# Side-chain requirements for a nanobody against a TOBE domain-containing protein

The surface covered by the binder on this TOBE domain-containing protein from Hyphomicrobiales combined a largely nonpolar stretch of strand, an acidic loop and a rim of charged side chains. All structures and binding outcomes described here were computed, not measured.

Target sequence: MGEANFLPAKVSRTAGDEAEVETALGRAVLPAAAFVSGSPVDGQAVTLCIRPEHFRSAQADEPTVSLGRGRITGSAFFGTHHRCHVAADGMVLTAHLPQTETPDVGAELDLRLTADSIVVLQDGAGV

Starting nanobody (VHH): QVQLQESGGGLVQPGGSLRLSCAASGTDSFFHYAGWYRQAPGKERELVASIDIYGRTNYAESVEGRFTISRDNVKNTLYLQMNSLKPEDTAMYYCRDGIRKSWGQGTQVTVSS

Predicted structure:
Amino acid sequence: MGEANFLPAKVSRTAGDEAEVETALGRAVLPAAAFVSGSPVDGQAVTLCIRPEHFRSAQADEPTVSLGRGRITGSAFFGTHHRCHVAADGMVLTAHLPQTETPDVGAELDLRLTADSIVVLQDGAGV
Amino acid sequence: QVQLQESGGGLVQPGGSLRLSCAASGTDSFFHYAGWYRQAPGKERELVASIDIYGRTNYAESVEGRFTISRDNVKNTLYLQMNSLKPEDTAMYYCRDGIRKSWGQGTQVTVSS
């Protein structure tokens, strides 16, 4: 029941157990299992569902997807994390950063997360 | 299933070099997001180097300028060139693919005089 970011995307390629999607911020390759209502479909418009707490640093202990870069426009400390608003290509995303960071308004943020933390929502139009 | 096999580790003197390789099998599309990670006894596993779908790289501060990650998408192989090795680089080194989550057995790097 937590917060989520919804990012428009389009499936640009499917192959085996993975699919490539394109967003306004860049390309991503995702496991086919991320598609919760069916197999990926070439050309389908989809929505990436991303929870703010799933954003990771490039120093994480597993490989991450960069969705692109954004600029921090607001930040509030919530004790366990910083809740940040990040402007990216005309959208505003919410990201949680660790309590040990000091996010600066105006700084760029690389929007990173593990590929399996992204959920792909299909609207059924391309089934 | 996808299997990852690291190789190229060994015993080397301080200041020496090693080149690690990670071969992937089971499918022909690997290492879109990938990295090398290391774990010394009694420590947590940490990032060494990573690479994304655009070829952009990221390094741990302790290895930047000395190590270079690269990949060969035709051979489905990930590499780590390690130069100017130091005793603190001693660890088990693992590769990981960002889509498939299994770990290999690792390859031991030991830097000792």

Residues are numbered sequentially along each chain, not by an antibody scheme. All substitutions were in the binder, and each variant was built from and compared with the working design, the best one up to that point.

## The target loop from A58 to T64

With Y59N in CDR2, the binder was predicted to be far looser than the starting design. Binder Y59 had hydrogen-bonded through its backbone to target Q59, whereas the asparagine only grazed that residue. Asparagine has the same backbone groups, so the tyrosine ring may have helped hold this segment in position.

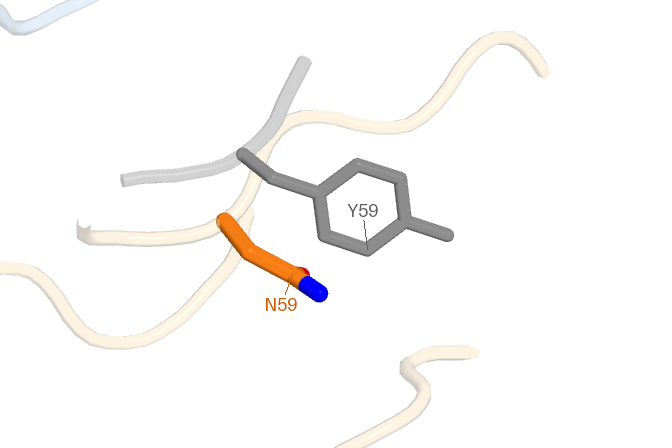
Y59N, with the old side chain in gray and the new one in orange; target residues, blue in these close-ups, are too distant to be drawn here. Here and below, any dashes link polar atoms that lie close in one sampled model; the discussion ignores those that don't recur across predictions.

G35D in CDR1 made the modelled binder much less sticky toward the target. The glycine had lain just within reach of target P63, and the variant had no reliable binding pose. Aspartate probably added unwelcome bulk and negative charge beside a loop already carrying target D61 and E62.

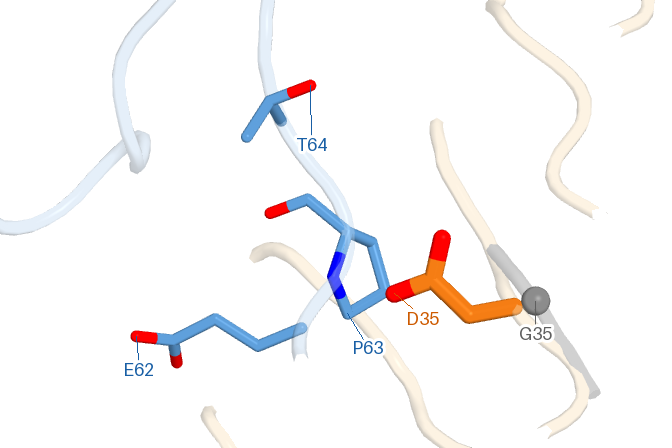
G35D, laid onto the earlier pose, with target E62, P63 and T64.

Under R96D in CDR3, the predicted interface became much weaker. The arginine had rested against target E62 and P63 and formed a salt bridge with E62; with aspartate, no placement of the binder was convincing. Repulsion from the acidic loop was a likely cause.

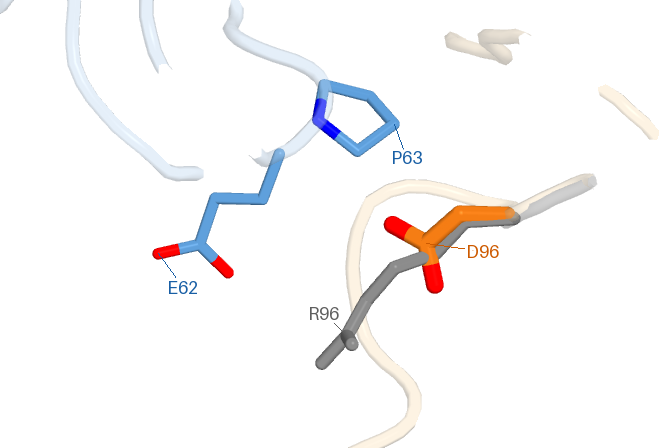
R96D, laid onto the earlier pose, with target E62 and P63.

## The patch between target V29 and V65 and its rim

Carrying Y33F, I53T and G98K, the binder was predicted to bind far worse than the working design. Binder Y33 in CDR1 had hydrogen-bonded to the backbone of target V29 while packing against V29, T64 and V65. Binder I53 in CDR2 had leaned on target R27, and binder G98 in CDR3 had skimmed target P63 and A115. No dependable pose remained. Phenylalanine lacks the tyrosine hydroxyl and lysine needs much more room than glycine, but these effects could not be separated.

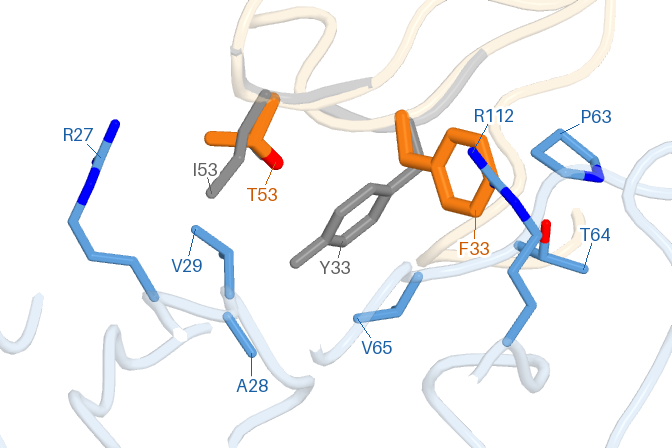
Y33F and I53T, laid onto the earlier pose, with target residues including R27, V29, T64 and V65.

The variant with S29Y, Y33H and R100G was computed to bind much more loosely. Binder S29 in CDR1 had hardly touched target E18, whereas binder R100 in CDR3 had formed salt bridges with target D17 and E18. The variant's pose was uncertain. Glycine removed that charge pairing and histidine shortened the reach of position 33, so either could have contributed, as could the added bulk at position 29.

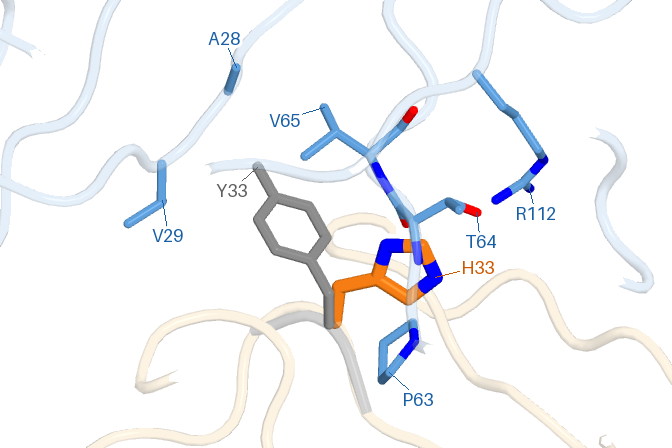
Y33H, laid onto the earlier pose, with target residues including V29, T64 and V65.

I53S rendered the binder stickier in the prediction. The isoleucine had packed against target R27, while the serine kept no steady contact with the target, so the contacts did not explain the gain. A small polar residue may simply have suited this charged rim better than a branched hydrophobic one. I53S was carried into the working design.

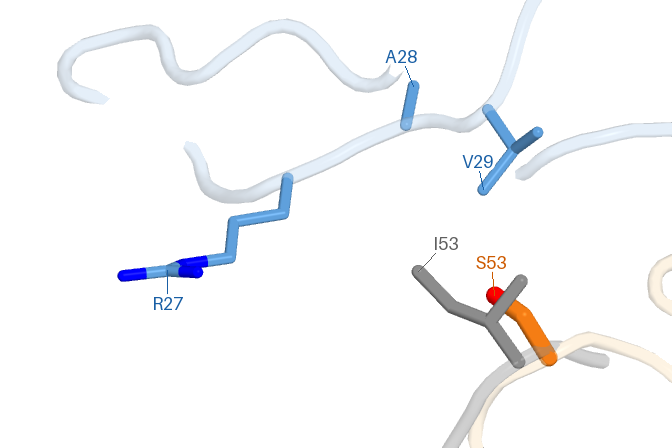
I53S with target R27, A28 and V29.

Under Y33F, N58L and G98H, the modelled interface weakened sharply. In the updated working design, binder N58 in CDR2 had packed on target A58 and hydrogen-bonded to its backbone and to target Q59. Binder Y33 had retained its bond to the target V29 backbone. The variant could not be placed with confidence. Neither leucine nor phenylalanine could supply those side-chain hydrogen bonds, and histidine may have crowded target P63.

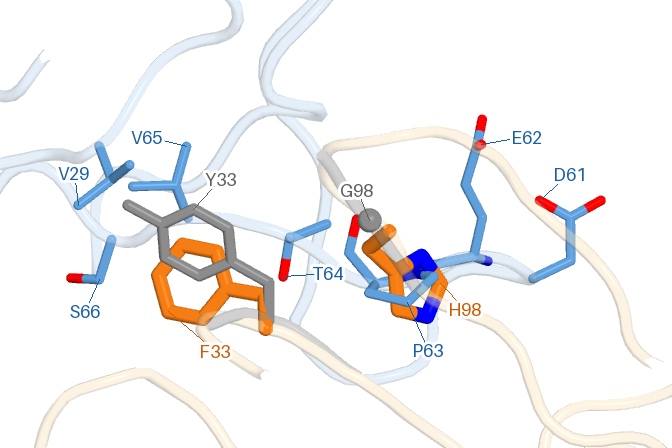
Y33F and G98H, laid onto the earlier pose, with target V29 and D61 through S66.

Carrying Y33Q, G35R and N58R, the binder was expected to bind much worse. The set removed the ring lying on target P63, T64 and V65, put a long side chain where glycine had brushed P63, and replaced the asparagine bonded to target A58 and Q59. No credible pose emerged. Added positive charge near the acidic loop was apparently not enough, perhaps because the arginines did not fit.

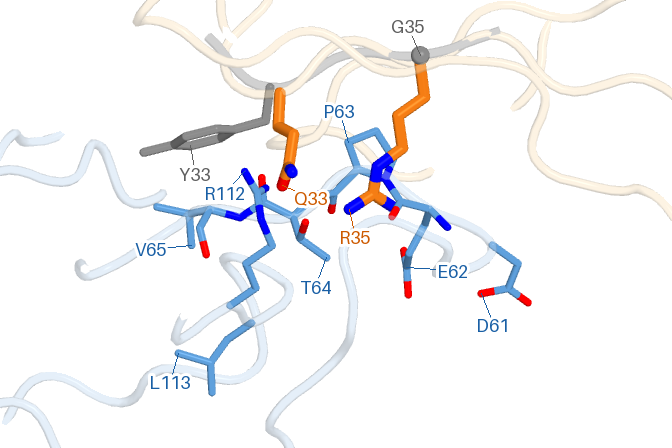
Y33Q and G35R, laid onto the earlier pose, with target D61 through V65, R112 and L113.

With Y33F, G98K and R100M, predicted binding was far looser, and the pose was again unresolved. Methionine roughly preserved the length of arginine but could not form its salt bridges with target D17 and E18. The lost hydroxyl at binder position 33 and the enlarged position 98 were equally plausible causes.

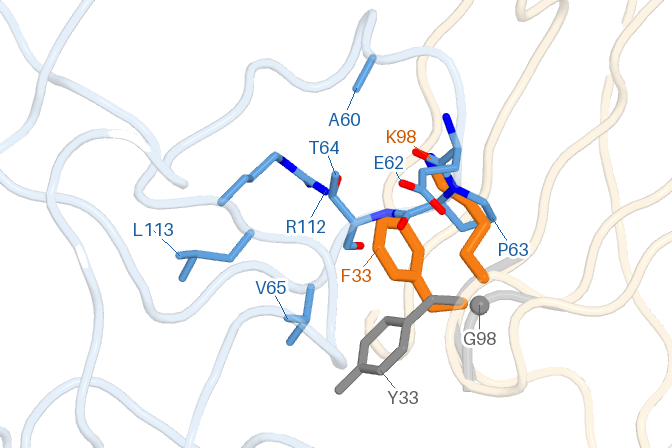
Y33F and G98K, laid onto the earlier pose, with target residues including E62, P63, T64 and V65.

## CDR3 and the charged flanks

Together, Y54W, R96K and I99L increased the binder's predicted stickiness. In CDR3, binder L99 kept the isoleucine's packing on target V29, L30 and P31 and also reached target E18. Binder K96 still lay against target P63 but lacked the arginine's salt bridge with target E62. In CDR2, binder Y54 had hydrogen-bonded to the backbone of target R27, whereas W54 only brushed target S66 and G68. Binder K101 also lost its salt bridge with target E62 and its packing on target D116.

The broader leucine contact may have outweighed these losses, although no substitution was tested alone. The result also suggested that R96D had suffered from introducing an acid more than from losing a salt bridge. All three substitutions entered the working design.

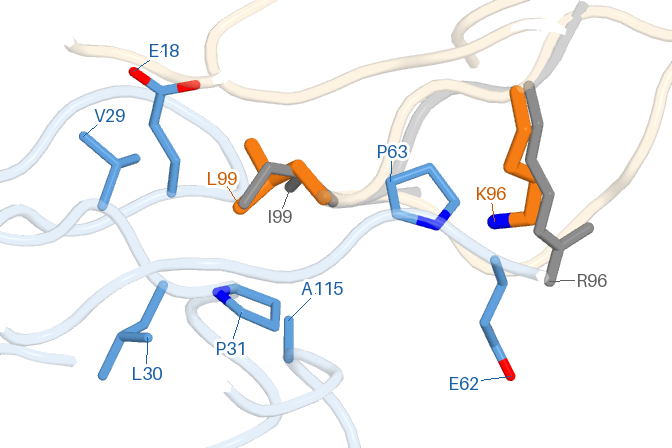
I99L and R96K with target E18, V29, L30, P31, E62, P63 and A115.

Under R100D, the computed interface became far weaker. The arginine had paired with target D17 and E18, and the variant had no trustworthy pose. Because this substitution stood alone, it showed that position 100 mattered in itself, most likely because attraction to the acidic pair had turned into repulsion.

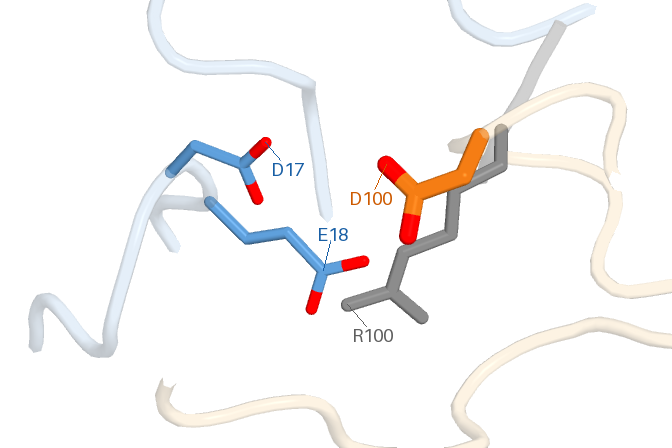
R100D with target D17 and E18.

Carrying D52N in CDR2, the binder was predicted to bind far worse than the working design. Binder D52 had formed a salt bridge with target R112, and the asparagine variant did not settle into a reliable pose. The two side chains are nearly the same size and shape, which pointed to the negative charge as the important feature.

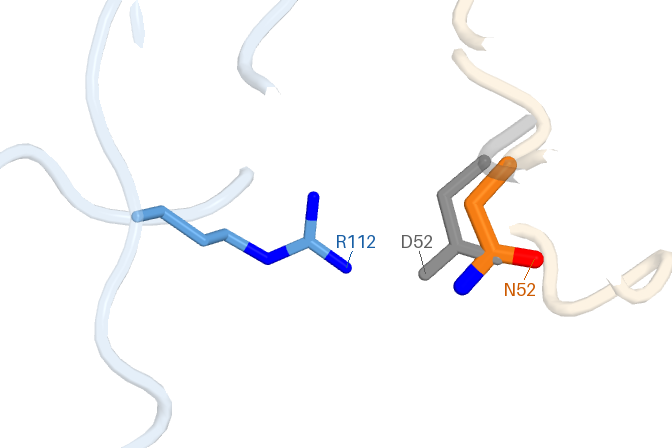
D52N, laid onto the earlier pose, with target R112.

## The target strand from V29 to P31 and its neighbours

With L99S, the binder was modelled as much looser. The leucine had covered target E18, V29, L30 and P31, and its replacement left the pose in doubt. Serine was probably too small and polar to bury this mostly nonpolar surface.

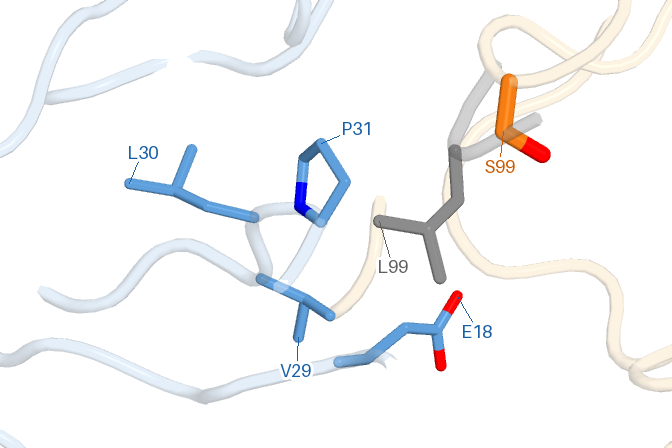
L99S with target E18, V29, L30 and P31.

H32Y, Y33R and N58Q together left the binder far less sticky by prediction. Binder H32 in CDR1 had hydrogen-bonded to target E18 and packed on target V29. Beside it, binder Y33 had bonded to the V29 backbone and contacted target V29, T64, V65 and A115, while binder N58 had touched target A58 and bonded to target Q59. No convincing pose was found. Each replacement was longer than the original and may have displaced a polar group from its partner, but none could be blamed individually.

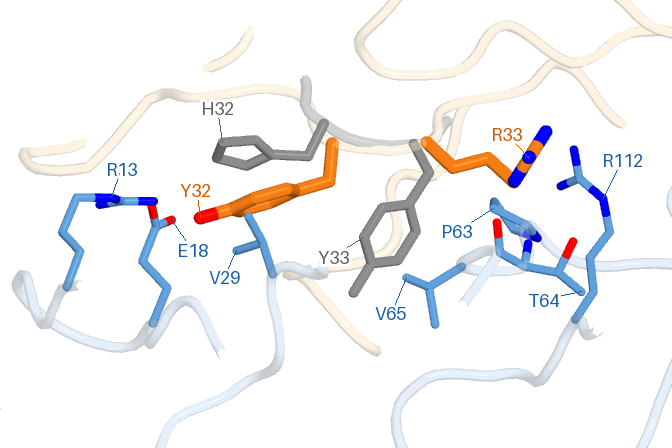
Y33R and H32Y, laid onto the earlier pose, with target residues including R13, E18, V29 and V65.

Under L99Y, the interface was expected to weaken greatly. The leucine's packing on target E18, V29, L30 and P31 gave way to an undetermined pose. Taken with L99S, this suggested a site suited to a medium-sized aliphatic side chain, for which a rigid ring with a hydroxyl was too large or too polar.

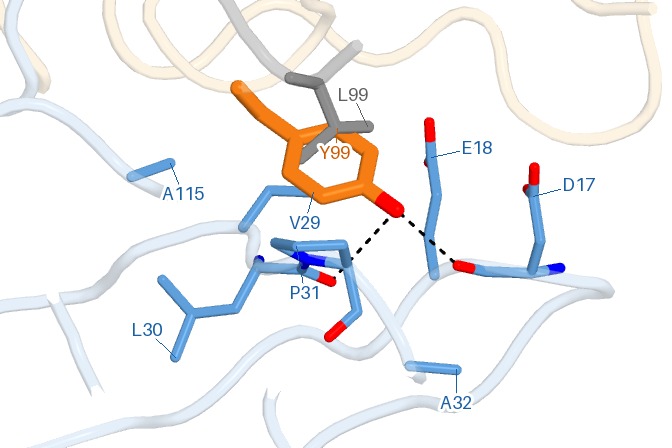
L99Y with target D17, E18, V29 through A32, and A115.

Carrying S29T, Y33L and D52Y, the binder showed much worse predicted binding and no secure pose. Binder S29 had made no steady target contact. Leucine at position 33 could not hydrogen-bond to the target V29 backbone, and tyrosine at position 52 removed the charge facing target R112. That charge loss might have sufficed, given the result for D52N.

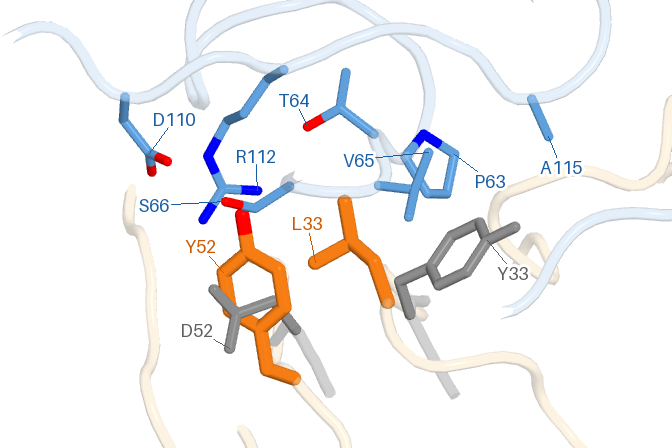
Y33L and D52Y, laid onto the earlier pose, with target residues including T64, V65, D110 and R112.

## The complete interface

The best design overall carried I53S, Y54W, R96K and I99L. It was predicted to bind far better than the starting nanobody, with a confidently modelled interface.

Final sequence: QVQLQESGGGLVQPGGSLRLSCAASGTDSFFHYAGWYRQAPGKERELVASIDSWGRTNYAESVEGRFTISRDNVKNTLYLQMNSLKPEDTAMYYCKDGLRKSWGQGTQVTVSS

Its framework also met the target's acidic loop: binder Y37 packed on target D61, E62 and P63, binder R45 formed a salt bridge with target D61, and binder L47 and W103 lay against target Q59 and E62, respectively. In CDR2, binder R56 hydrogen-bonded to target S66 and paired with target D110, despite sitting near the like charges of target R69 and R112.

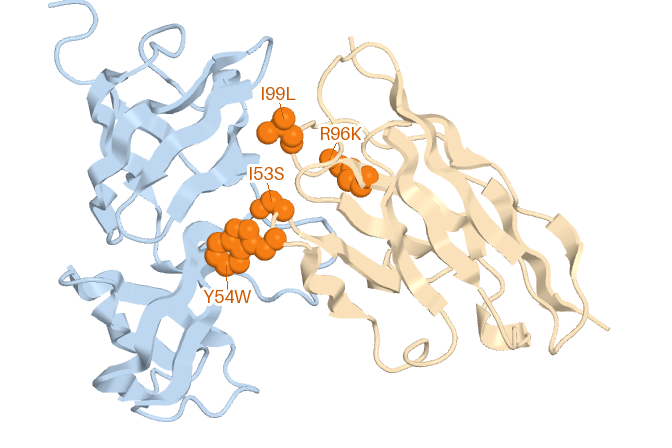
The final complex, with the target in pale blue, the binder in pale orange and the side chains that differ from the start as orange spheres.

## What the target wants from a binder

The predictions favored a medium-sized aliphatic residue such as leucine at binder position 99, covering target V29 to P31, with complementary charges on the flanks: arginine at 100 for target D17 and E18, and aspartate at 52 for target R112. They also favored tyrosine at binder position 59, glycine at 35, lysine or arginine at 96, and serine over isoleucine at 53.

Binder Y33, bonded to the target V29 backbone, appeared worth keeping, as did binder H32, N58 and G98, although these were only ever changed in combination. The predictions argued against acids at binder positions 35, 96 and 100, against neutralizing position 52, and against either a small polar or a large aromatic side chain at 99.